# Reading the interface of a minibinder against a DUF3775 protein

The target was a DUF3775 domain-containing protein from Alphaproteobacteria. The site spanned several helices and the loops between them, a largely acidic surface with some aromatic side chains and a pair of adjacent serines.

Target sequence: MLEISPEKIAHVVIRAREYDSGVNAWAHSGHRKGHGTQTELAEFIASLNEDEQASLVAVMWIGRDTFGPEDLDEAIETAKAERSSPTEDYLMGEPQLADYLEAGMEALGISPEEVEDELQRPV

Starting minibinder, 72 residues: PREPIRRFHRQLRAFDLYYYENFIVENRGRYGPEDYGAAFLRWAANSPDFQRRRAEARARAERRLEAALAAQ

A model of the two together, with the target as the first chain:
């Protein structure tokens, strides 16, 4: 059972696309310019609880066809049981994170376009 | 039926891939791109904890497979 709201998944998608457009090869220097989207995305993922983080990883795996959507619960359990690095470090190391998350949402019957539009709609 | 067997194999591959990708994350910059596979295999061969966890994950997947086949 998915333990993260679709809105939070879509938030990661939007931030990940901003991060991909701004990735720098020199990011490992001791002095970084700005705390842009990379820091904000990492902090958002780190703020999620264990169940939410595992769900996020599972959605990415389903979008990448590592698990089928019928195996959502096993994917979540694997992400929890076998986690060995911070989830933000793992996920942000995937250059196609945003694309896989969207594909995973689609495979689970969640329209990424509709959820993303709702996040960006004026209130 | 092929679907439970395919799911079983997919689960095992997913386990190994997760560990491998975490290995890459944890060792970024330490190897050339072509060397991570061999480095991971050496690490795995020398990690009793990994070997035990892998055996446990396989046992769980086997129980799921058996249950799925028994339900048919």
């Amino acid at each position: 059972m998915l333990e993260i709201s679709p809105e939070k998944i879509a938030h990661v998608v939007i931030r990940a696309r901003e991060y991909d457009s701004g990735v720098n090869a020199w990011a490992h220097s001791g002095h970084r310019k700005g705390h842009g989207t990379q820091t904000e995305l990492a902090e958002f993922i780190a703020s999620l609880n264990e169940d939410e983080q595992a769900s996020l990883v599972a959605v990415m795996w389903i979008g990448r066809d590592t698990f089928g959507p019928e195996d959502l619960d096993e994917a979540i359990e694997t992400a929890k049981a076998e986690r060995s690095s911070p989830t933000e470090d793992y996920l942000m190391g995937e250059p196609q994170l945003a694309d896989y998350l969207e594909a995973g949402m689609e495979a689970l019957g969640i329209s990424p376009e509709e959820v993303e539009d709702e996040l960006q709609r004026p209130v | 039926p092929r679907e439970p067997i395919r799911r079983f194999h997919r689960q095992l591959r997913a386990f190994d891939l997760y560990y491998y990708e975490n290995f890459i994350v944890e060792n970024r910059g330490r190897y050339g791109p072509e060397d991570y596979g061999a480095a991971f295999l050496r690490w795995a061969a020398n990690s009793p904890d990994f070997q035990r966890r892998r055996a446990e994950a396989r046992a769980r997947a086997e129980r799921r497979l058996e249950a799925a086949l028994a339900a048919q």

The binder laid its first helix across the site, with its third helix alongside. Every structure and outcome here came from computational prediction, and none from an assay. Each candidate was built on, and compared with, the best design so far, called the baseline.

## The serine loop and its aromatic neighbours

The first candidate carried E26N, and the modelled interface improved. The binder's Glu26 had rested against target Ser85, whereas asparagine hydrogen-bonded to the backbone of Ser84. An amide can donate a hydrogen bond where a carboxylate cannot, which may suit this loop. E26N entered the baseline.

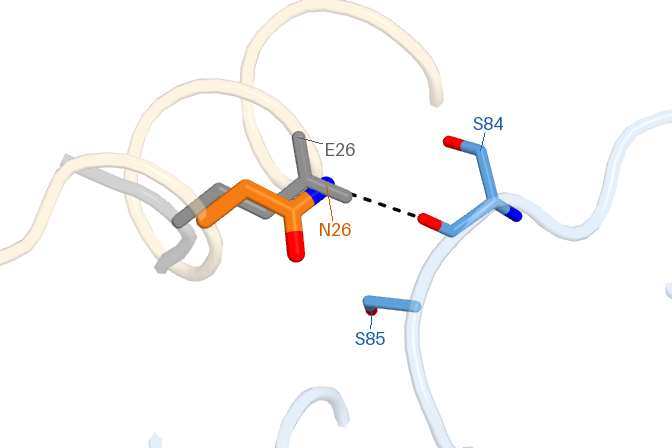
E26N beside target Ser84 and Ser85, with the old side chain gray, the new one orange and target residues blue. In every panel, a dashed line is a polar contact in that particular model; the text goes by what most predictions agree on, which may be fewer bonds.

For E21L, the predicted effect was strongly negative. The binder's Glu21 had formed a salt bridge with target Arg64 and a hydrogen bond with Tyr90. Leucine can make neither, which probably explains why this candidate could not be placed reliably on the target.

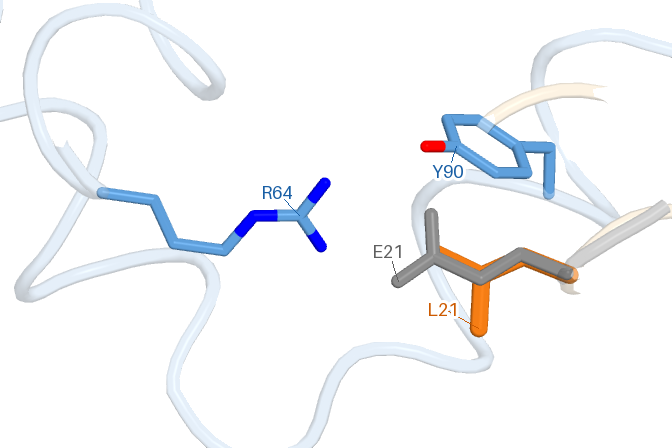
E21L laid onto the earlier design's pose, with target Arg64 and Tyr90.

Y18I was predicted to be very damaging. The binder's Tyr18 had touched target Trp61, Thr78, Ala79, Glu82, Arg83 and Tyr90, and hydrogen-bonded to the Ala79 backbone. Isoleucine reached only Trp61 and Phe67, apparently a poor substitute for a long ring with a polar tip.

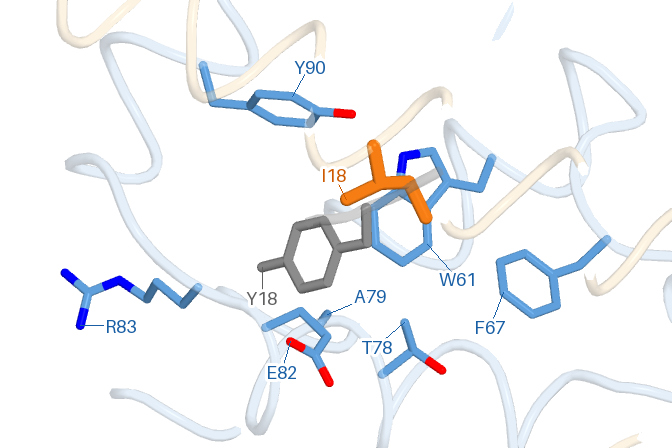
Y18I among target Trp61, Phe67, Thr78, Ala79, Glu82, Arg83 and Tyr90.

With N22H, the modelled interface deteriorated sharply. The binder's Asn22 had touched target Ser84 and hydrogen-bonded to Ser85. Histidine kept those contacts, added bonds to the loop backbone and reached Arg83 and Tyr90, so the contacts do not explain the loss.

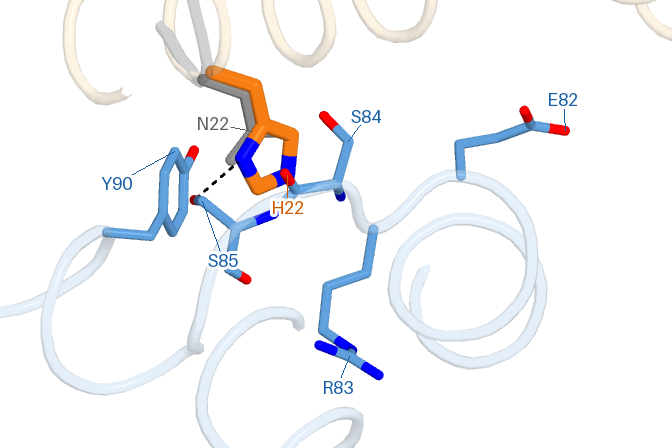
N22H with target Glu82, Arg83, Ser84, Ser85 and Tyr90.

## The charged stretch from target Arg64 to Asp71

R7G had a negative predicted effect. The binder's Arg7 had paired with target Asp71, and glycine made no lasting contact. The missing salt bridge is a likely cause, although glycine can also loosen a helix.

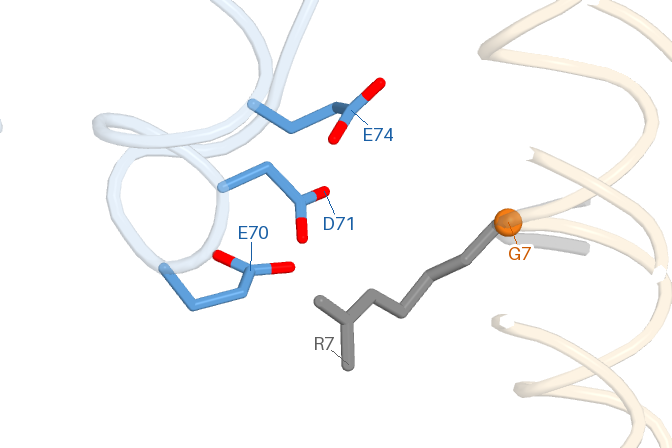
R7G near target Glu70, Asp71 and Glu74.

One turn along the helix, R10Y was predicted to be highly damaging. The binder's Arg10 had lain against target Thr66 and Phe67 while forming a salt bridge with Glu70. Tyrosine only grazed Thr66, suggesting that a rigid, neutral ring could replace neither the packing nor the charge.

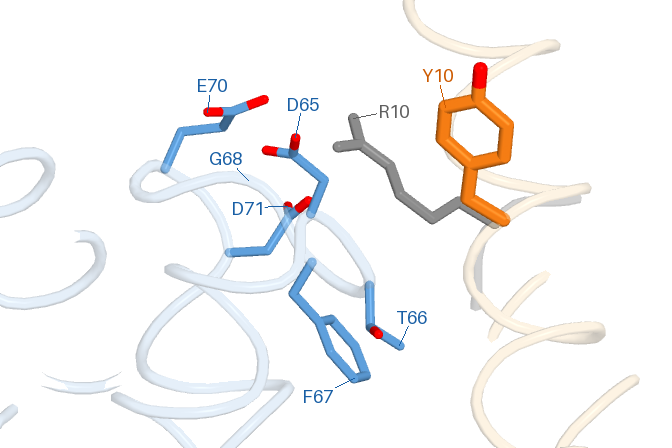
R10Y with target Asp65, Thr66, Phe67, Gly68, Glu70 and Asp71.

The modelled interface deteriorated severely with E21V. Like leucine, valine removed the carboxylate that had engaged target Arg64 and Tyr90, and no dependable binding arrangement emerged. The same result from two differently shaped hydrophobic residues pointed to a need for glutamate's polar chemistry.

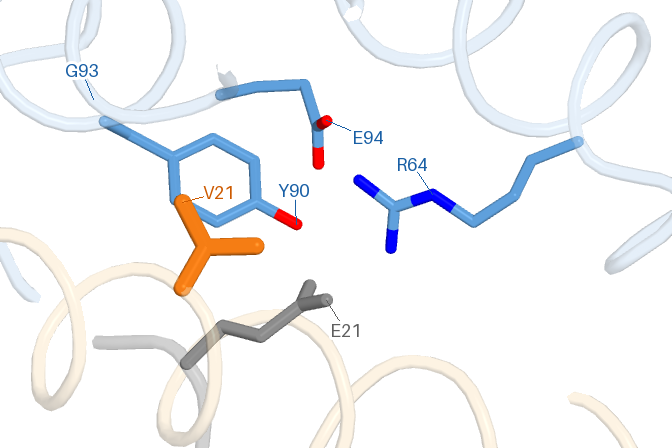
E21V near target Arg64, Tyr90, Gly93 and Glu94.

The next candidate combined R10M and V25A, and the predicted effect was negative. Methionine preserved the packing against target Thr66 and Phe67 but lost the Glu70 salt bridge. Alanine still touched target Asp89 but gave up valine's contact with Ser85. Either mutation could have been responsible, and neither was kept.

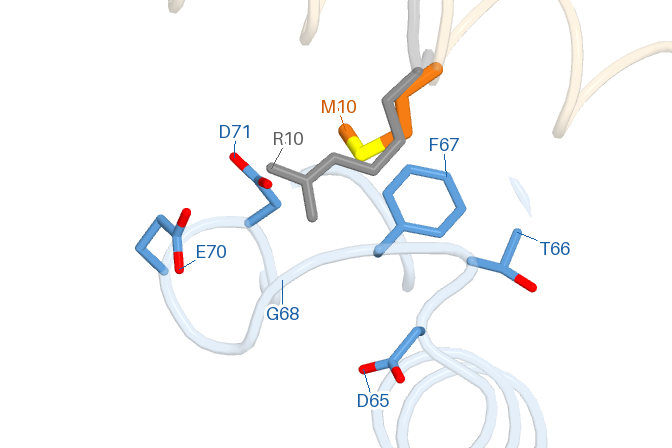
R10M with target Asp65, Thr66, Phe67, Gly68, Glu70 and Asp71.

## The middle of the interface and its margins

F15I was predicted to be advantageous. In the middle of the binder's first helix, Phe15 had leaned on target Glu82, while isoleucine met Thr78 instead. Elsewhere, binder Arg7 gained a salt bridge with target Glu74, and binder Tyr18 lost touch with Thr78. The smaller side chain may have let the helix settle more comfortably. F15I joined E26N in the baseline.

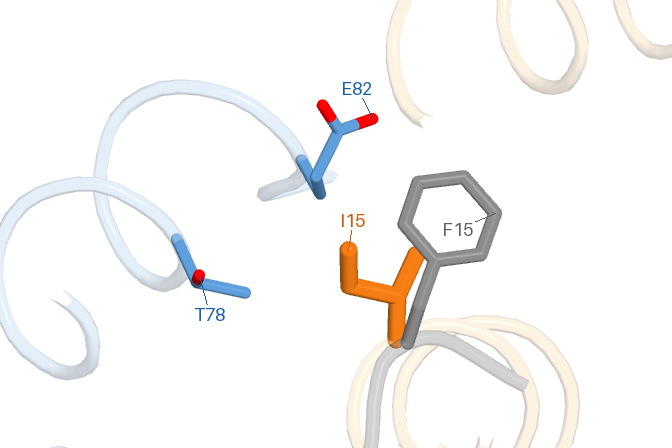
F15I beside target Thr78 and Glu82.

Y18S had a strongly negative predicted effect. Tyrosine had spanned the surface between target Trp61, Ala79 and Tyr90, but with serine the binder's placement became uncertain. Serine retains a hydroxyl and isoleucine had offered hydrophobic bulk, yet neither feature alone seemed enough at this position.

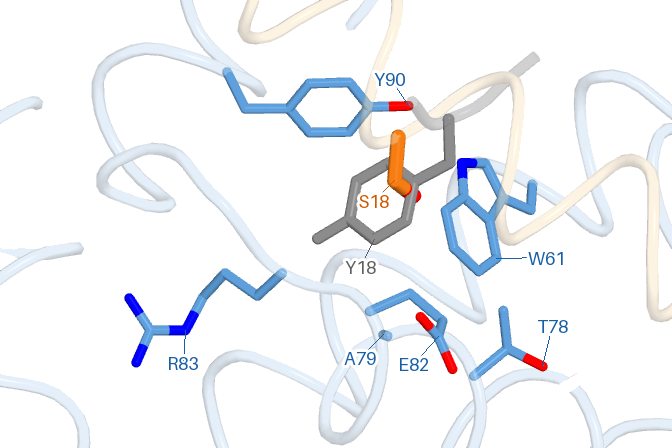
Y18S laid onto the earlier design's pose, with target Trp61, Thr78, Ala79, Glu82, Arg83 and Tyr90.

R28I, in a binder loop, was predicted to be tolerated. Arginine had only brushed target Asp89 and isoleucine found no regular partner, so there was presumably little to lose. The baseline kept Arg28.

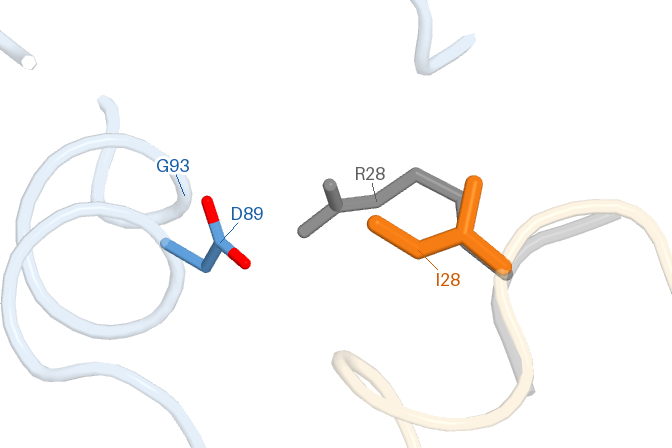
R28I near target Asp89 and Gly93.

R10K left the modelled interface about as good as before. Lysine maintained the packing on target Thr66 and Phe67, but traded arginine's salt bridges with Glu70 and Asp71 for one with Asp65, whose backbone it also hydrogen-bonded. This acidic loop appeared to offer a positive charge alternative partners. The mutation was not carried forward.

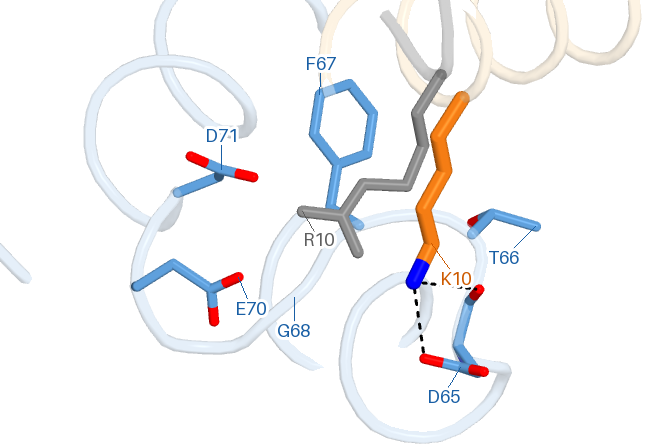
R10K with target Asp65, Thr66, Phe67, Gly68, Glu70 and Asp71.

## The binder's third helix and the target's loops

The predicted effect of A67E was neutral. Neither alanine nor glutamate at this position in the binder's third helix made persistent contact with the target, which fits the result. Alanine stayed in the baseline.

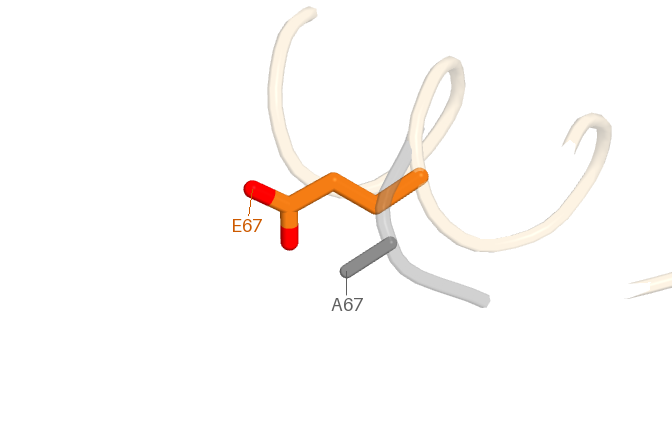
A67E, with no target residue close enough to be drawn.

N22Q and A57Y came together, and the modelled interface improved. Glutamine, one carbon longer than asparagine, extended the hydrogen bonding from target Ser85 to Ser84 and the Glu82 backbone, and also touched Arg83 and Tyr90. On the binder's third helix, Ala57 had scarcely reached target Glu82, whereas tyrosine lay against both Glu82 and Thr78 and hydrogen-bonded to the latter. Both mutations plausibly helped, but their contributions could not be separated. The pair entered the baseline.

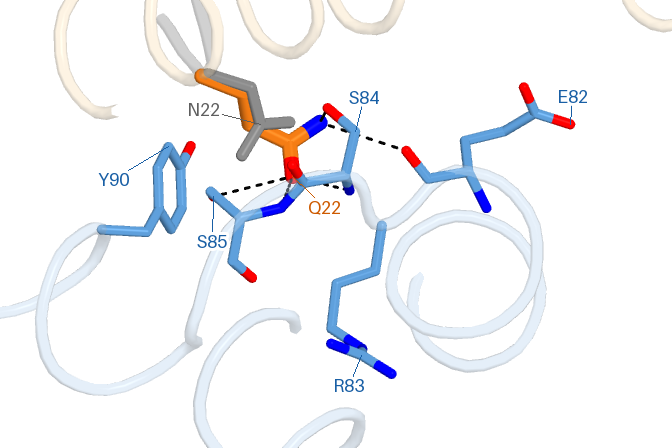
N22Q with target Glu82, Arg83, Ser84, Ser85 and Tyr90.

Q22I was predicted to be damaging. Isoleucine lost glutamine's hydrogen bonds to target Glu82, Ser84 and Ser85, leaving only glancing contacts. The binder's Tyr18 also parted from target Ala79 and Arg83, suggesting that the residue at position 22 influenced how its neighbour was seated.

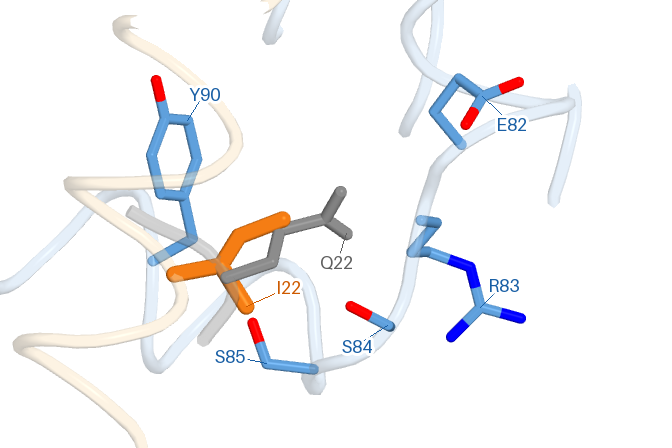
Q22I with target Glu82, Arg83, Ser84, Ser85 and Tyr90.

With R10E, the modelled interface deteriorated. The salt bridge to target Glu70 and the packing on Phe67 disappeared, and glutamate only skimmed Thr66. Repulsion from the acidic loop is a reasonable inference, though the larger loss with neutral tyrosine on an earlier baseline suggests that shape mattered too.

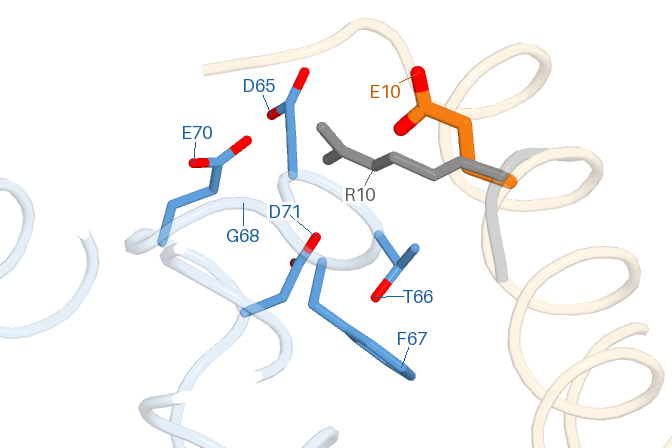
R10E with target Asp65, Thr66, Phe67, Gly68, Glu70 and Asp71.

R10K, now made on the updated baseline, was again predicted to be tolerated. Lysine stayed against target Thr66 and Phe67 and paired with Asp65 in place of Glu70, supporting the idea that either flexible, positive side chain could serve. The baseline retained arginine.

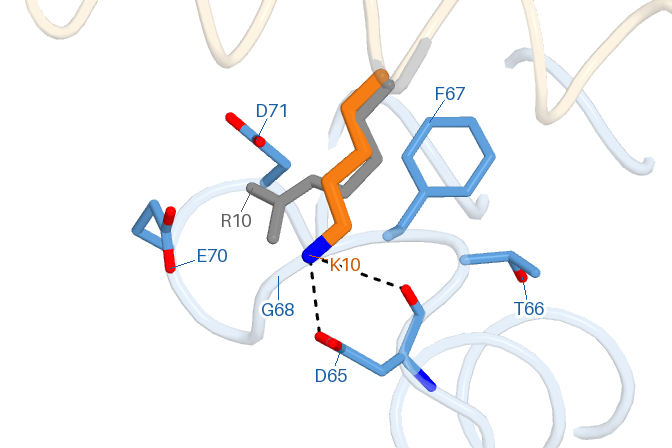
R10K beside target Asp65, Thr66, Phe67, Gly68, Glu70 and Asp71.

## The whole interface

The best design of the series carried F15I, N22Q, E26N and A57Y. Its interface was confidently modelled, and it ranked far above the start.

Final sequence: PREPIRRFHRQLRAIDLYYYEQFIVNNRGRYGPEDYGAAFLRWAANSPDFQRRRAEYRARAERRLEAALAAQ

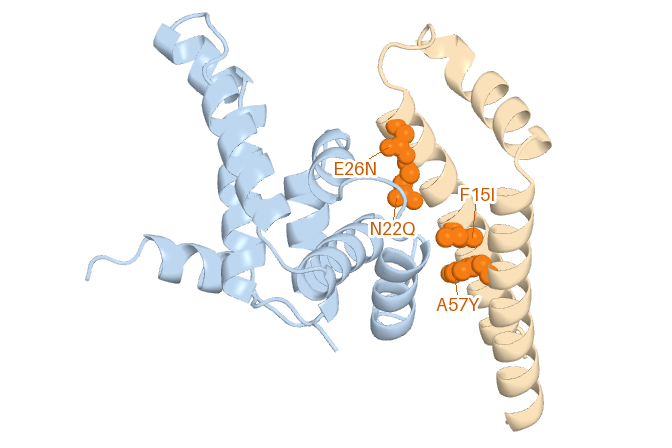
The final complex, with the target pale blue, the binder pale orange and the side chains that differ from the start as orange spheres.

The predictions favored a first helix anchored by binder Tyr18 and Glu21. The tyrosine packed among target Trp61, Arg83 and Tyr90 and bonded to the Ala79 backbone, while the glutamate engaged target Arg64 and Tyr90. Facing the acidic loop, they favored positive charge on the binder, with arginine at position 7 and arginine or lysine at 10.

At the target's serine loop, amides fared best, with asparagine at binder position 26 and glutamine at 22, the latter introduced together with Tyr57. Isoleucine was preferred to phenylalanine at binder position 15, while 28 and 67 were indifferent to the substitutions tried. The binder changes predicted to be worth avoiding were a smaller residue at 18, an aliphatic one at 21, histidine or isoleucine at 22, glycine at 7, and tyrosine or glutamate at 10.